The surface of peptide deformylase covered by the binder runs from an N-terminal loop, across a short strand and a neighboring nonpolar patch, into a cleft bordered by a helix. The target comes from Gammaproteobacteria, and the binder is a 64-residue miniprotein with three helices. All structures and all effects on binding described here are calculated, not measured.

Target sequence: MPVIWFKTRNGVGIAAPQVYISKRVIIVASRPNPRYPDAPEMNAVVMVNPEILEFSSETCLGEEGCLSVPDERGQVERAEMVKVKYLTLQGEAVETIFHGFPARIVQHEVDHLNGILFVERIS

Starting binder: SPLSLEERKRLVRETLEENGYDDVSDSFIESLARQAEKFADYSFEGSEEFAVEAIAIAAMLEMA

Predicted complex (target, then binder):
């Protein structure tokens, strides 16, 4: 399978608004950038109908922001690990475990699909 | 400053082509480009360019 290509390095995740895309979709694309220089690099993962099956009891506090809430940033507590069920672009059902920053992105983007912004979760 | 509609259309087409979709109608490209502004609202530390690329990738689901 070819790797999904993003040219810009600004952005690590995004959720599709349900009004404009017929399916619940998120894209997780952790990579180093000026705001998160230690972010692990990964191939972009497109997740259709993502469902978090498991949250670790261990959590991590970390800084989040998004374009929908300009000039707002805050420390948000997220599970350190999540297990996620989803469909790939090819329609294959998979389960994947994410840790750390990728896990944070998944939780942030699934919140978007559910109408929850990170500012509602600031510690 | 915000990308123009023509800049968004070009980026959508380039993104689809880079991902193997090069036989896509201009009307579909334009539809995606017009939607991209709202799509950026759902980006974790993203840019307008990232959001335009992302909507093109998500649209591949409608082409399957």
């Amino acid at each position: 399978m070819p790797v999904i290509w993003f040219k810009t390095r600004n952005g690590v995740g995004i959720a599709a608004p349900q009004v404009y895309i017929s399916k619940r979709v998120i894209i997780v694309a952790s990579r180093p950038n000026p705001r998160y220089p230690d972010a692990p690099e990964m191939n972009a993962v497109v997740m259709v109908n993502p469902e978090i099956l498991e949250f670790s009891s261990e959590t991590c506090l970390g800084e989040e922001g998004c374009l929908s809430v300009p000039d707002e940033r805050g420390q948000v507590e997220r599970a350190e690990m999540v297990k996620v069920k989803y469909l790939t672009l090819q329609g294959e059902a998979v389960e994947t475990i994410f840790h750390g920053f990728p896990a944070r992105i998944v939780q942030h983007e699934v919140d978007h699909l559910n109408g929850i912004l990170f500012v509602e979760r600031i510690s | 400053s915000p990308l123009s509609l023509e800049e968004r259309k070009r980026l959508v087409r380039e993104t689809l082509e880079e991902n193997g979709y090069d036989d896509v109608s201009d009307s579909f490209i334009e539809s995606l480009a017009r939607q991209a502004e709202k799509f950026a609202d759902y980006s974790f530390e993203g840019s307008e360019e990232f959001a335009v690329e992302a909507i093109a990738i998500a649209a591949m689901l409608e082409m399957a």

In the starting model, binder helix 1 meets target W5 and K7, and helix 2 touches target Y20. The following loop enters the cleft, where binder F44 lies against target Y36, I105 and H108. Helix 3 covers target I4, F6, I14 and I27. Mutations always refer to the binder, and each variant is built on and compared with the reference, the best design up to that point.

With S43G/A58F, predicted binding is greatly improved. In helix 3, A58 only grazes target V25, whereas F58 nestles among target I14, A15, A16, V19, I21, V25 and I27, taking over some of the surface previously covered by binder F39. In the loop, G43 gives up the hydrogen bonds that serine makes to the backbone of target G13 and L67. Burial of an aromatic ring in an aliphatic pocket is the likeliest source of the gain, although the two mutations are not separated. This variant becomes the reference.

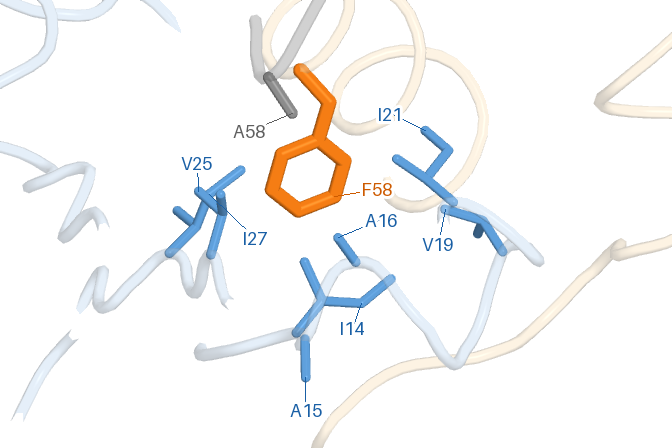
A58F with target I14, A15, A16, V19, I21, V25 and I27, showing the old side chain in gray, the new one in orange and target residues in blue. Here and below, any dashes link polar atoms that lie close in one sampled model; the description keeps to bonds found in a majority of the models.

E18D/F44W/L61Y leaves predicted binding essentially unchanged. The shorter D18 largely withdraws from target W5. W44 gives up the cleft contacts and backbone hydrogen bonds of phenylalanine and lies against target N10, G11, R35 and L67, while Y61 adds target K23 and V48 to the contacts of leucine. The new packing may offset the losses, and the reference is retained.

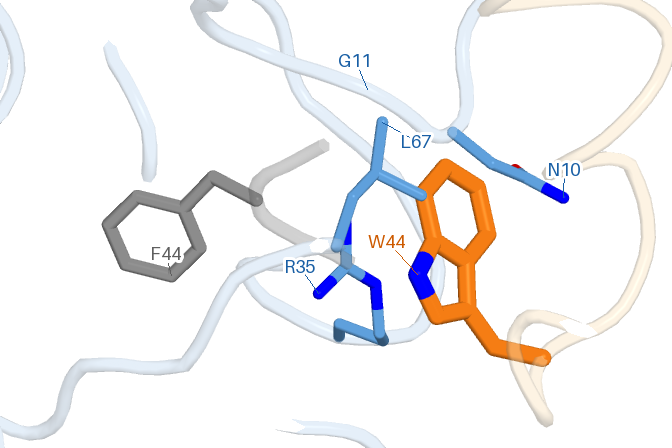
F44W with target N10, G11, R35 and L67, the old binder superimposed on the new pose.

The calculation is about equally indifferent to E45G/I57Y, which is not adopted. Glycine removes the salt bridges from binder E45 to target R35 and R73 and its hydrogen bonds to target Y36 and G65, keeping only a backbone bond to target G11. In helix 3, Y57 trades target I27 for P2 and hydrogen bonds to the backbone of target V3 and W5. Either these changes compensate, or the salt bridges contribute little, as is common for charged pairs near solvent.

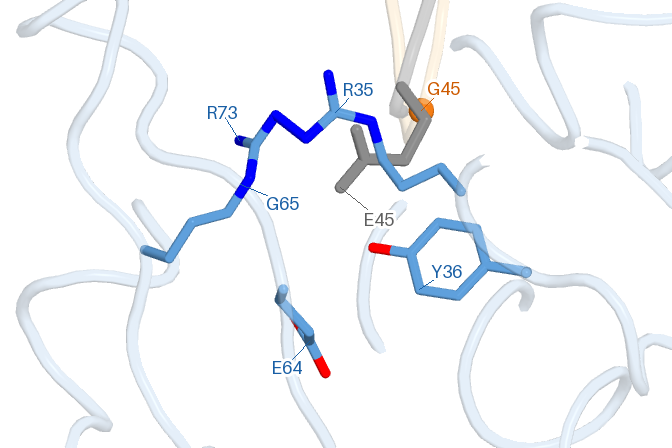
E45G with target R35, Y36, E64, G65 and R73.

E18V/S47Q/A54F is strongly disfavored by the calculation, and the binder can no longer be placed reliably. In the reference, E18 rests on target W5, S47 hydrogen bonds to the backbone of target N10, and A54 sits against target I14. A rigid ring at position 54 might crowd that face, but there are no dependable new contacts from which to tell.

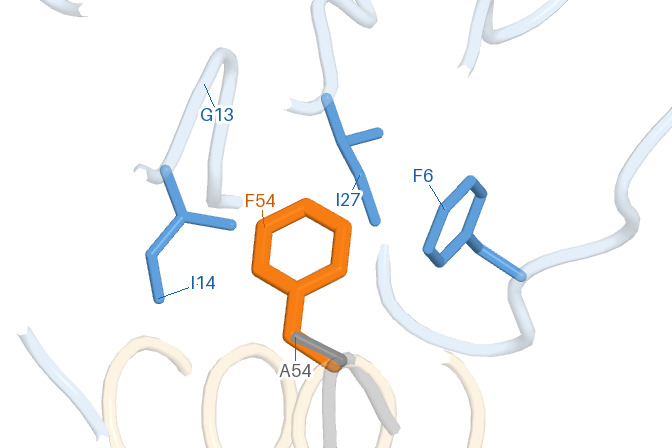
A54F with target F6, G13, I14 and I27.

F50M/F58I is predicted to destabilize the complex severely, leaving its geometry uncertain. The variant removes two rings from helix 3: F50, which spreads over target F6, T8 and the stretch from N10 to I14, and F58, which fills the aliphatic pocket. Both replacements are hydrophobic, which suggests that size and shape also matter at one or both sites.

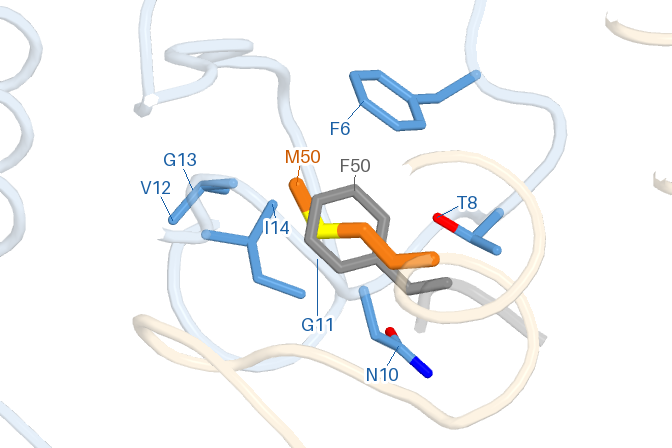
F50M with target F6, T8 and N10 through I14.

For E45P/F50D/F58A, predicted binding is sharply reduced and no credible arrangement emerges. Proline lacks the amide hydrogen for backbone pairing at position 45, which otherwise bonds with target G11 and G65. Aspartate brings a charge to the site F50 covers, and alanine would vacate the F58 pocket. Any of these could contribute.

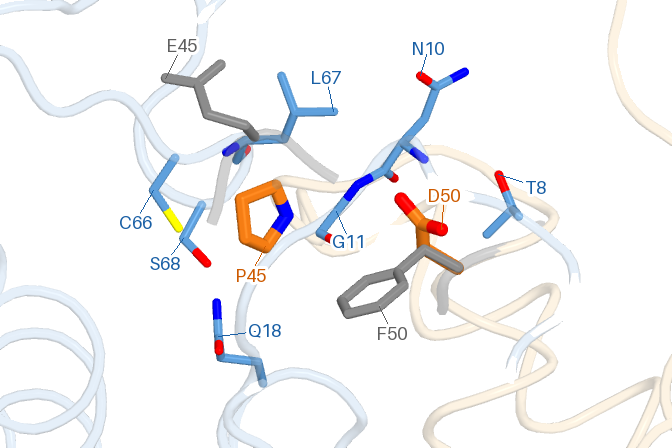
E45P/F50D, superimposed on the reference pose, with target T8, N10, G11, Q18 and C66 through S68.

I57Y/M60I underperforms in silico. Y57 again keeps target I4 and F6, loses I27 and bonds to the backbone of target W5. I60 loses the slight contact of methionine with target I4 and L89, and helix 1 gives up its packing and hydrogen bond on target W5. Since I57Y also occurs in a neutral variant, the loss may come from M60I, or from a cost of tyrosine that E45G masks.

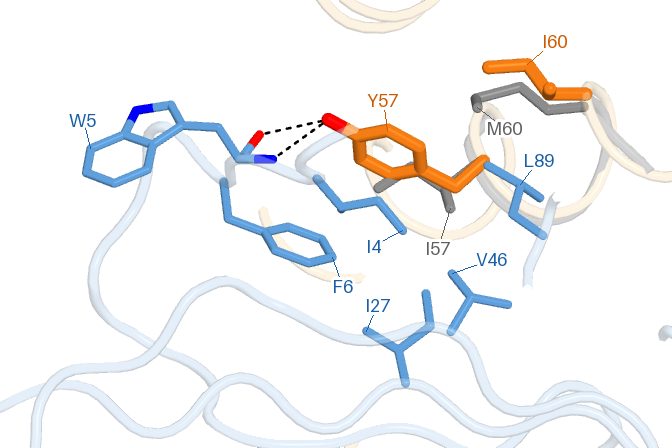
I57Y/M60I with target I4, W5, F6, I27, V46 and L89.

F44S/E45D/E53L is predicted to be very harmful. S44 makes no lasting contact in place of the buried ring. D45 keeps a salt bridge to target R35 but loses the backbone pairing with target G11 and G65. L53 cannot reproduce the hydrogen bonds from glutamate to the backbone of target K7 and T8. The binder shifts, plausibly because the loop and helix 3 lose their holds together.

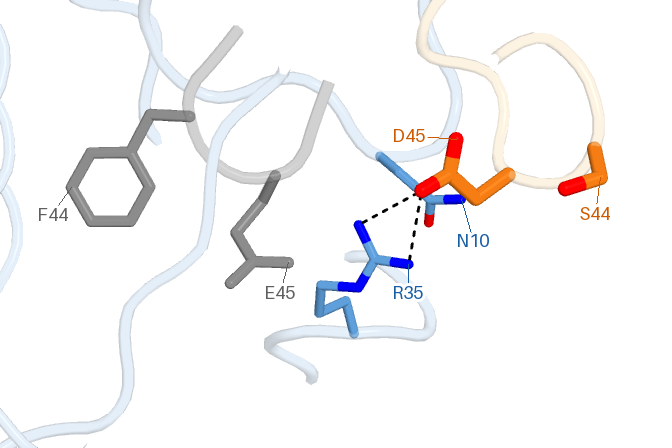
F44S/E45D with target N10 and R35, the old binder superimposed on the new pose.

The calculation strongly disfavors D41R/F58A and finds no well-defined binding mode. Loop residue D41 only brushes target L67 in the reference, whereas F58 is extensively buried. Emptying the pocket around target I14, V19 and I27 is the more obvious cause, though a long, positively charged arginine may add to the loss.

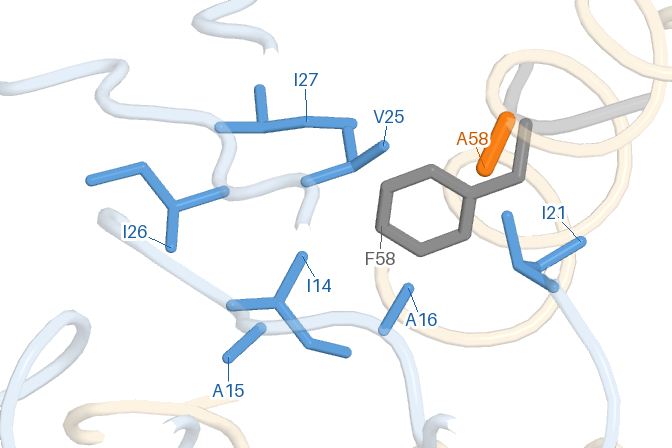
F58A with target I14, A15, A16, I21 and V25 through I27.

F50T/F58A also underperforms by a wide margin in silico, without a trustworthy model of the complex. Threonine is too small to span the surface from target F6 to I14, and alanine again leaves the pocket unfilled. The recurring losses are consistent with these rings anchoring helix 3.

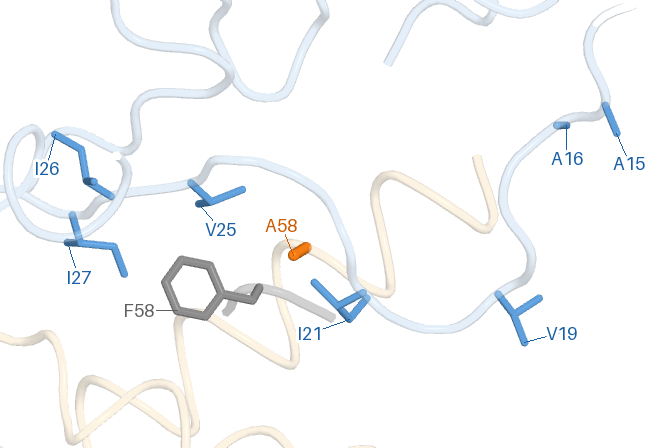
F58A with target A15, A16, V19, I21 and V25 through I27.

With E14K/T15H/E49K, predicted binding is greatly reduced and the binder's position is unresolved. In the reference, E14 lies on target W5 and forms a salt bridge with target K7, T15 is at the edge of W5, and E49 touches target T8. Replacing two acids with lysines near target K7 probably turns attraction into repulsion, although a role for histidine cannot be excluded.

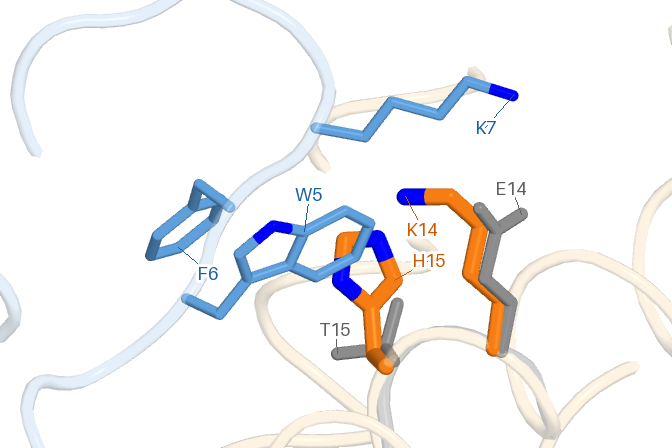
E14K/T15H, superimposed on the reference pose, with target W5, F6 and K7.

K38E/F39Y/E45G is predicted to stabilize the complex. At the end of helix 2, E38 comes lightly against target Y20, where lysine has no stable contact, and Y39 moves from target V19 to Y20. G45 again loses the salt bridges but here keeps backbone hydrogen bonds to both target G11 and G65, and binder F44 gains contact with target F101. The main chain at position 45 thus appears to matter more than its charge. All three mutations enter the reference.

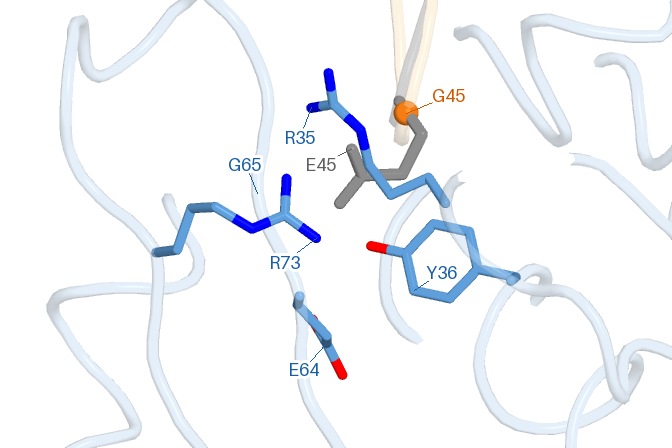
E45G with target R35, Y36, E64, G65 and R73.

Y39I/A51V/A54M outperforms this reference in silico and replaces it. I39 contacts both target V19 and Y20, while V51, like alanine, remains at the margin of target I14. M54 reaches beyond I14 to target F6, and its flexible chain may fit where the ring of A54F might not. The added nonpolar packing seems to outweigh the loss of hydrogen bonds from binder D41 to target S68.

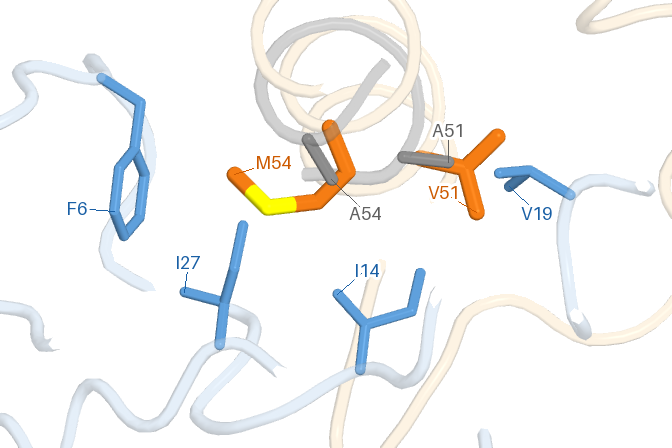
A51V/A54M with target F6, I14, V19 and I27.

I39V/D41S/F50W is predicted to destabilize the complex markedly. V39 preserves the contacts of isoleucine, but S41 loses the hydrogen bond from aspartate to target Q18. W50 keeps most partners of phenylalanine, exchanging target N10 for L67. The binder shifts and its F44 loses backbone pairing and packing with target V12, so the larger indole may be displacing the loop.

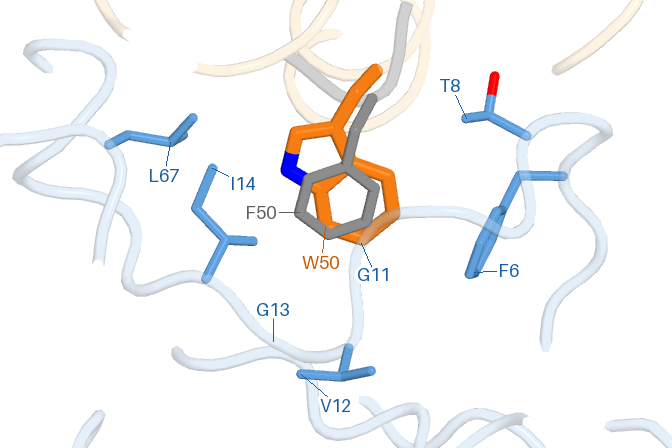
F50W with target F6, T8, G11 through I14 and L67.

Predicted binding is drastically reduced by G45F/G46Y/S47M, for which no reliable complex is obtained. In the reference, this loop segment pairs through its backbone with target N10, G11 and G65. Three bulky side chains probably obstruct that close approach or restrict the backbone angles available to glycine.

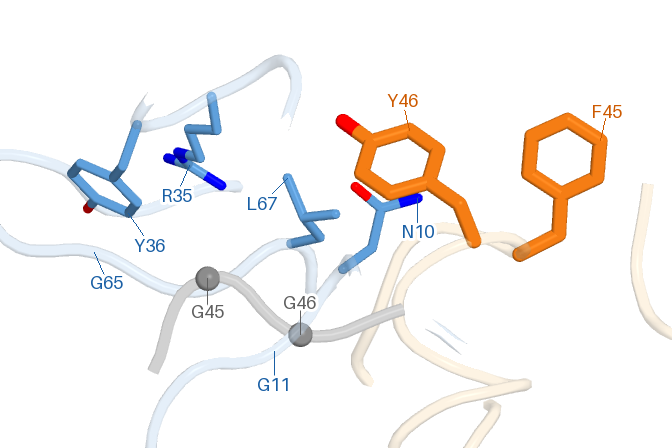
G45F/G46Y, superimposed on the reference pose, with target N10, G11, R35, Y36, G65 and L67.

E18K/E49H/I57T is heavily disfavored by the calculation, and its placement on the target is uncertain. The mutations remove the acids resting on target W5 and T8, add a positive charge near target K7, and put a small polar residue where isoleucine meets target I4 and I27. Both charge repulsion and poorer nonpolar packing are plausible causes.

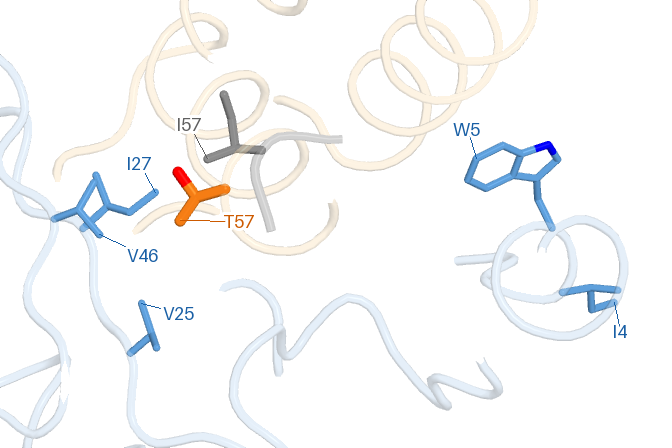
I57T with target I4, W5, V25, I27 and V46.

G43A/F44H/G46I is predicted to be highly harmful, again with no settled binding mode. Histidine offers a smaller, more polar ring to the site lined by target Y36, F101, I105 and H108. The flanking glycines make only light contacts, but they may supply the clearance and flexibility that let the loop enter the cleft.

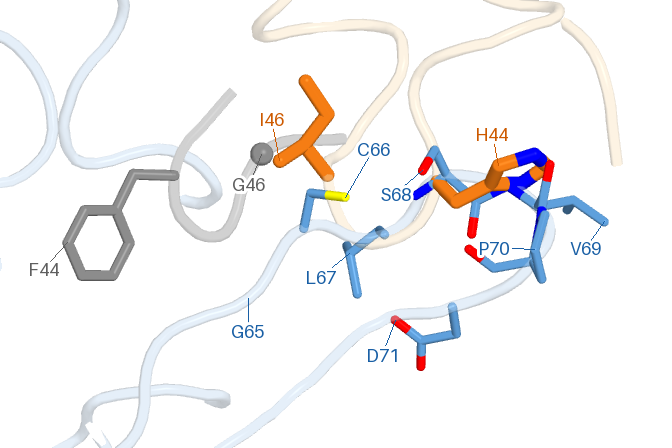
F44H/G46I, superimposed on the reference pose, with target G65 through D71.

I39F/G43I/F50V falls far below the reference in silico and yields no dependable structure. Phenylalanine at position 39 is present in earlier references, making it the least likely cause. Isoleucine may crowd the passage beside target G13 and C66, and valine would cover little of the surface under F50.

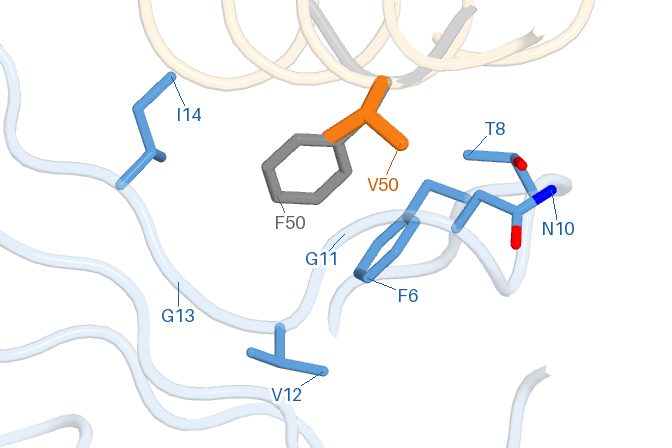
F50V, superimposed on the reference pose, with target F6, T8 and N10 through I14.

F44Y/G46S/I57V greatly reduces predicted binding. Y44 stays in the cleft but loses backbone bonds to target V12 and G13 and packing with target F101 and R104. S46 remains peripheral, and V57 keeps target I4 and I27. Binder G45 also loses its bond to target G11, and binder E14 its salt bridge to target K7. The added hydroxyls may disturb the loop, but the contacts do not fully explain so large a loss, since the F44W variant gives up more at position 44 without a net penalty.

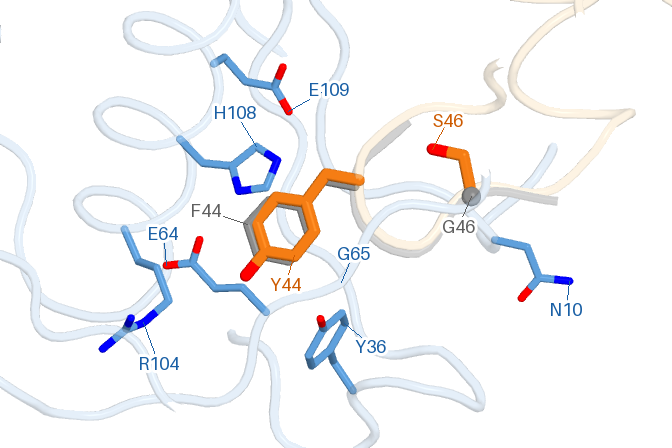
F44Y/G46S with target N10, Y36, E64, G65, R104, H108 and E109.

The best design is the reference established by Y39I/A51V/A54M. It differs from the starting binder by K38E/F39I/S43G/E45G/A51V/A54M/A58F, its predicted binding is greatly improved, and its interface is modelled with confidence.

Final binder: SPLSLEERKRLVRETLEENGYDDVSDSFIESLARQAEEIADYGFGGSEEFVVEMIAIFAMLEMA

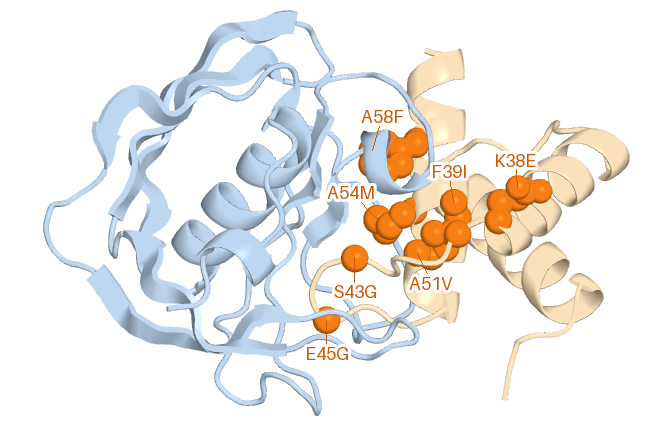
The final complex, with the target in pale blue, the binder in pale orange and side chains that differ from the start as orange spheres.

Because mutations are always combined, preferences at single positions remain inferences. The predictions favor a nonpolar face on helix 3, with F58 in the pocket around target I14, V19, I21 and I27, F50 over target F6 to I14, and M54 and I57 alongside. In the loop, they favor F44 in the cleft, glycines at positions 43, 45 and 46, backbone pairing with target N10 through G13 and G65, and I39 against target V19 and Y20. Acids are preferred near target W5 to T8, including E14 for its salt bridge and E53 for its bonds to the target backbone, whereas salt bridges to target R35 and R73 appear dispensable. The calculations argue against smaller residues at positions 50 and 58, tryptophan at 50, polar replacements for F44, bulky side chains in place of the loop glycines, and positive charges near target K7.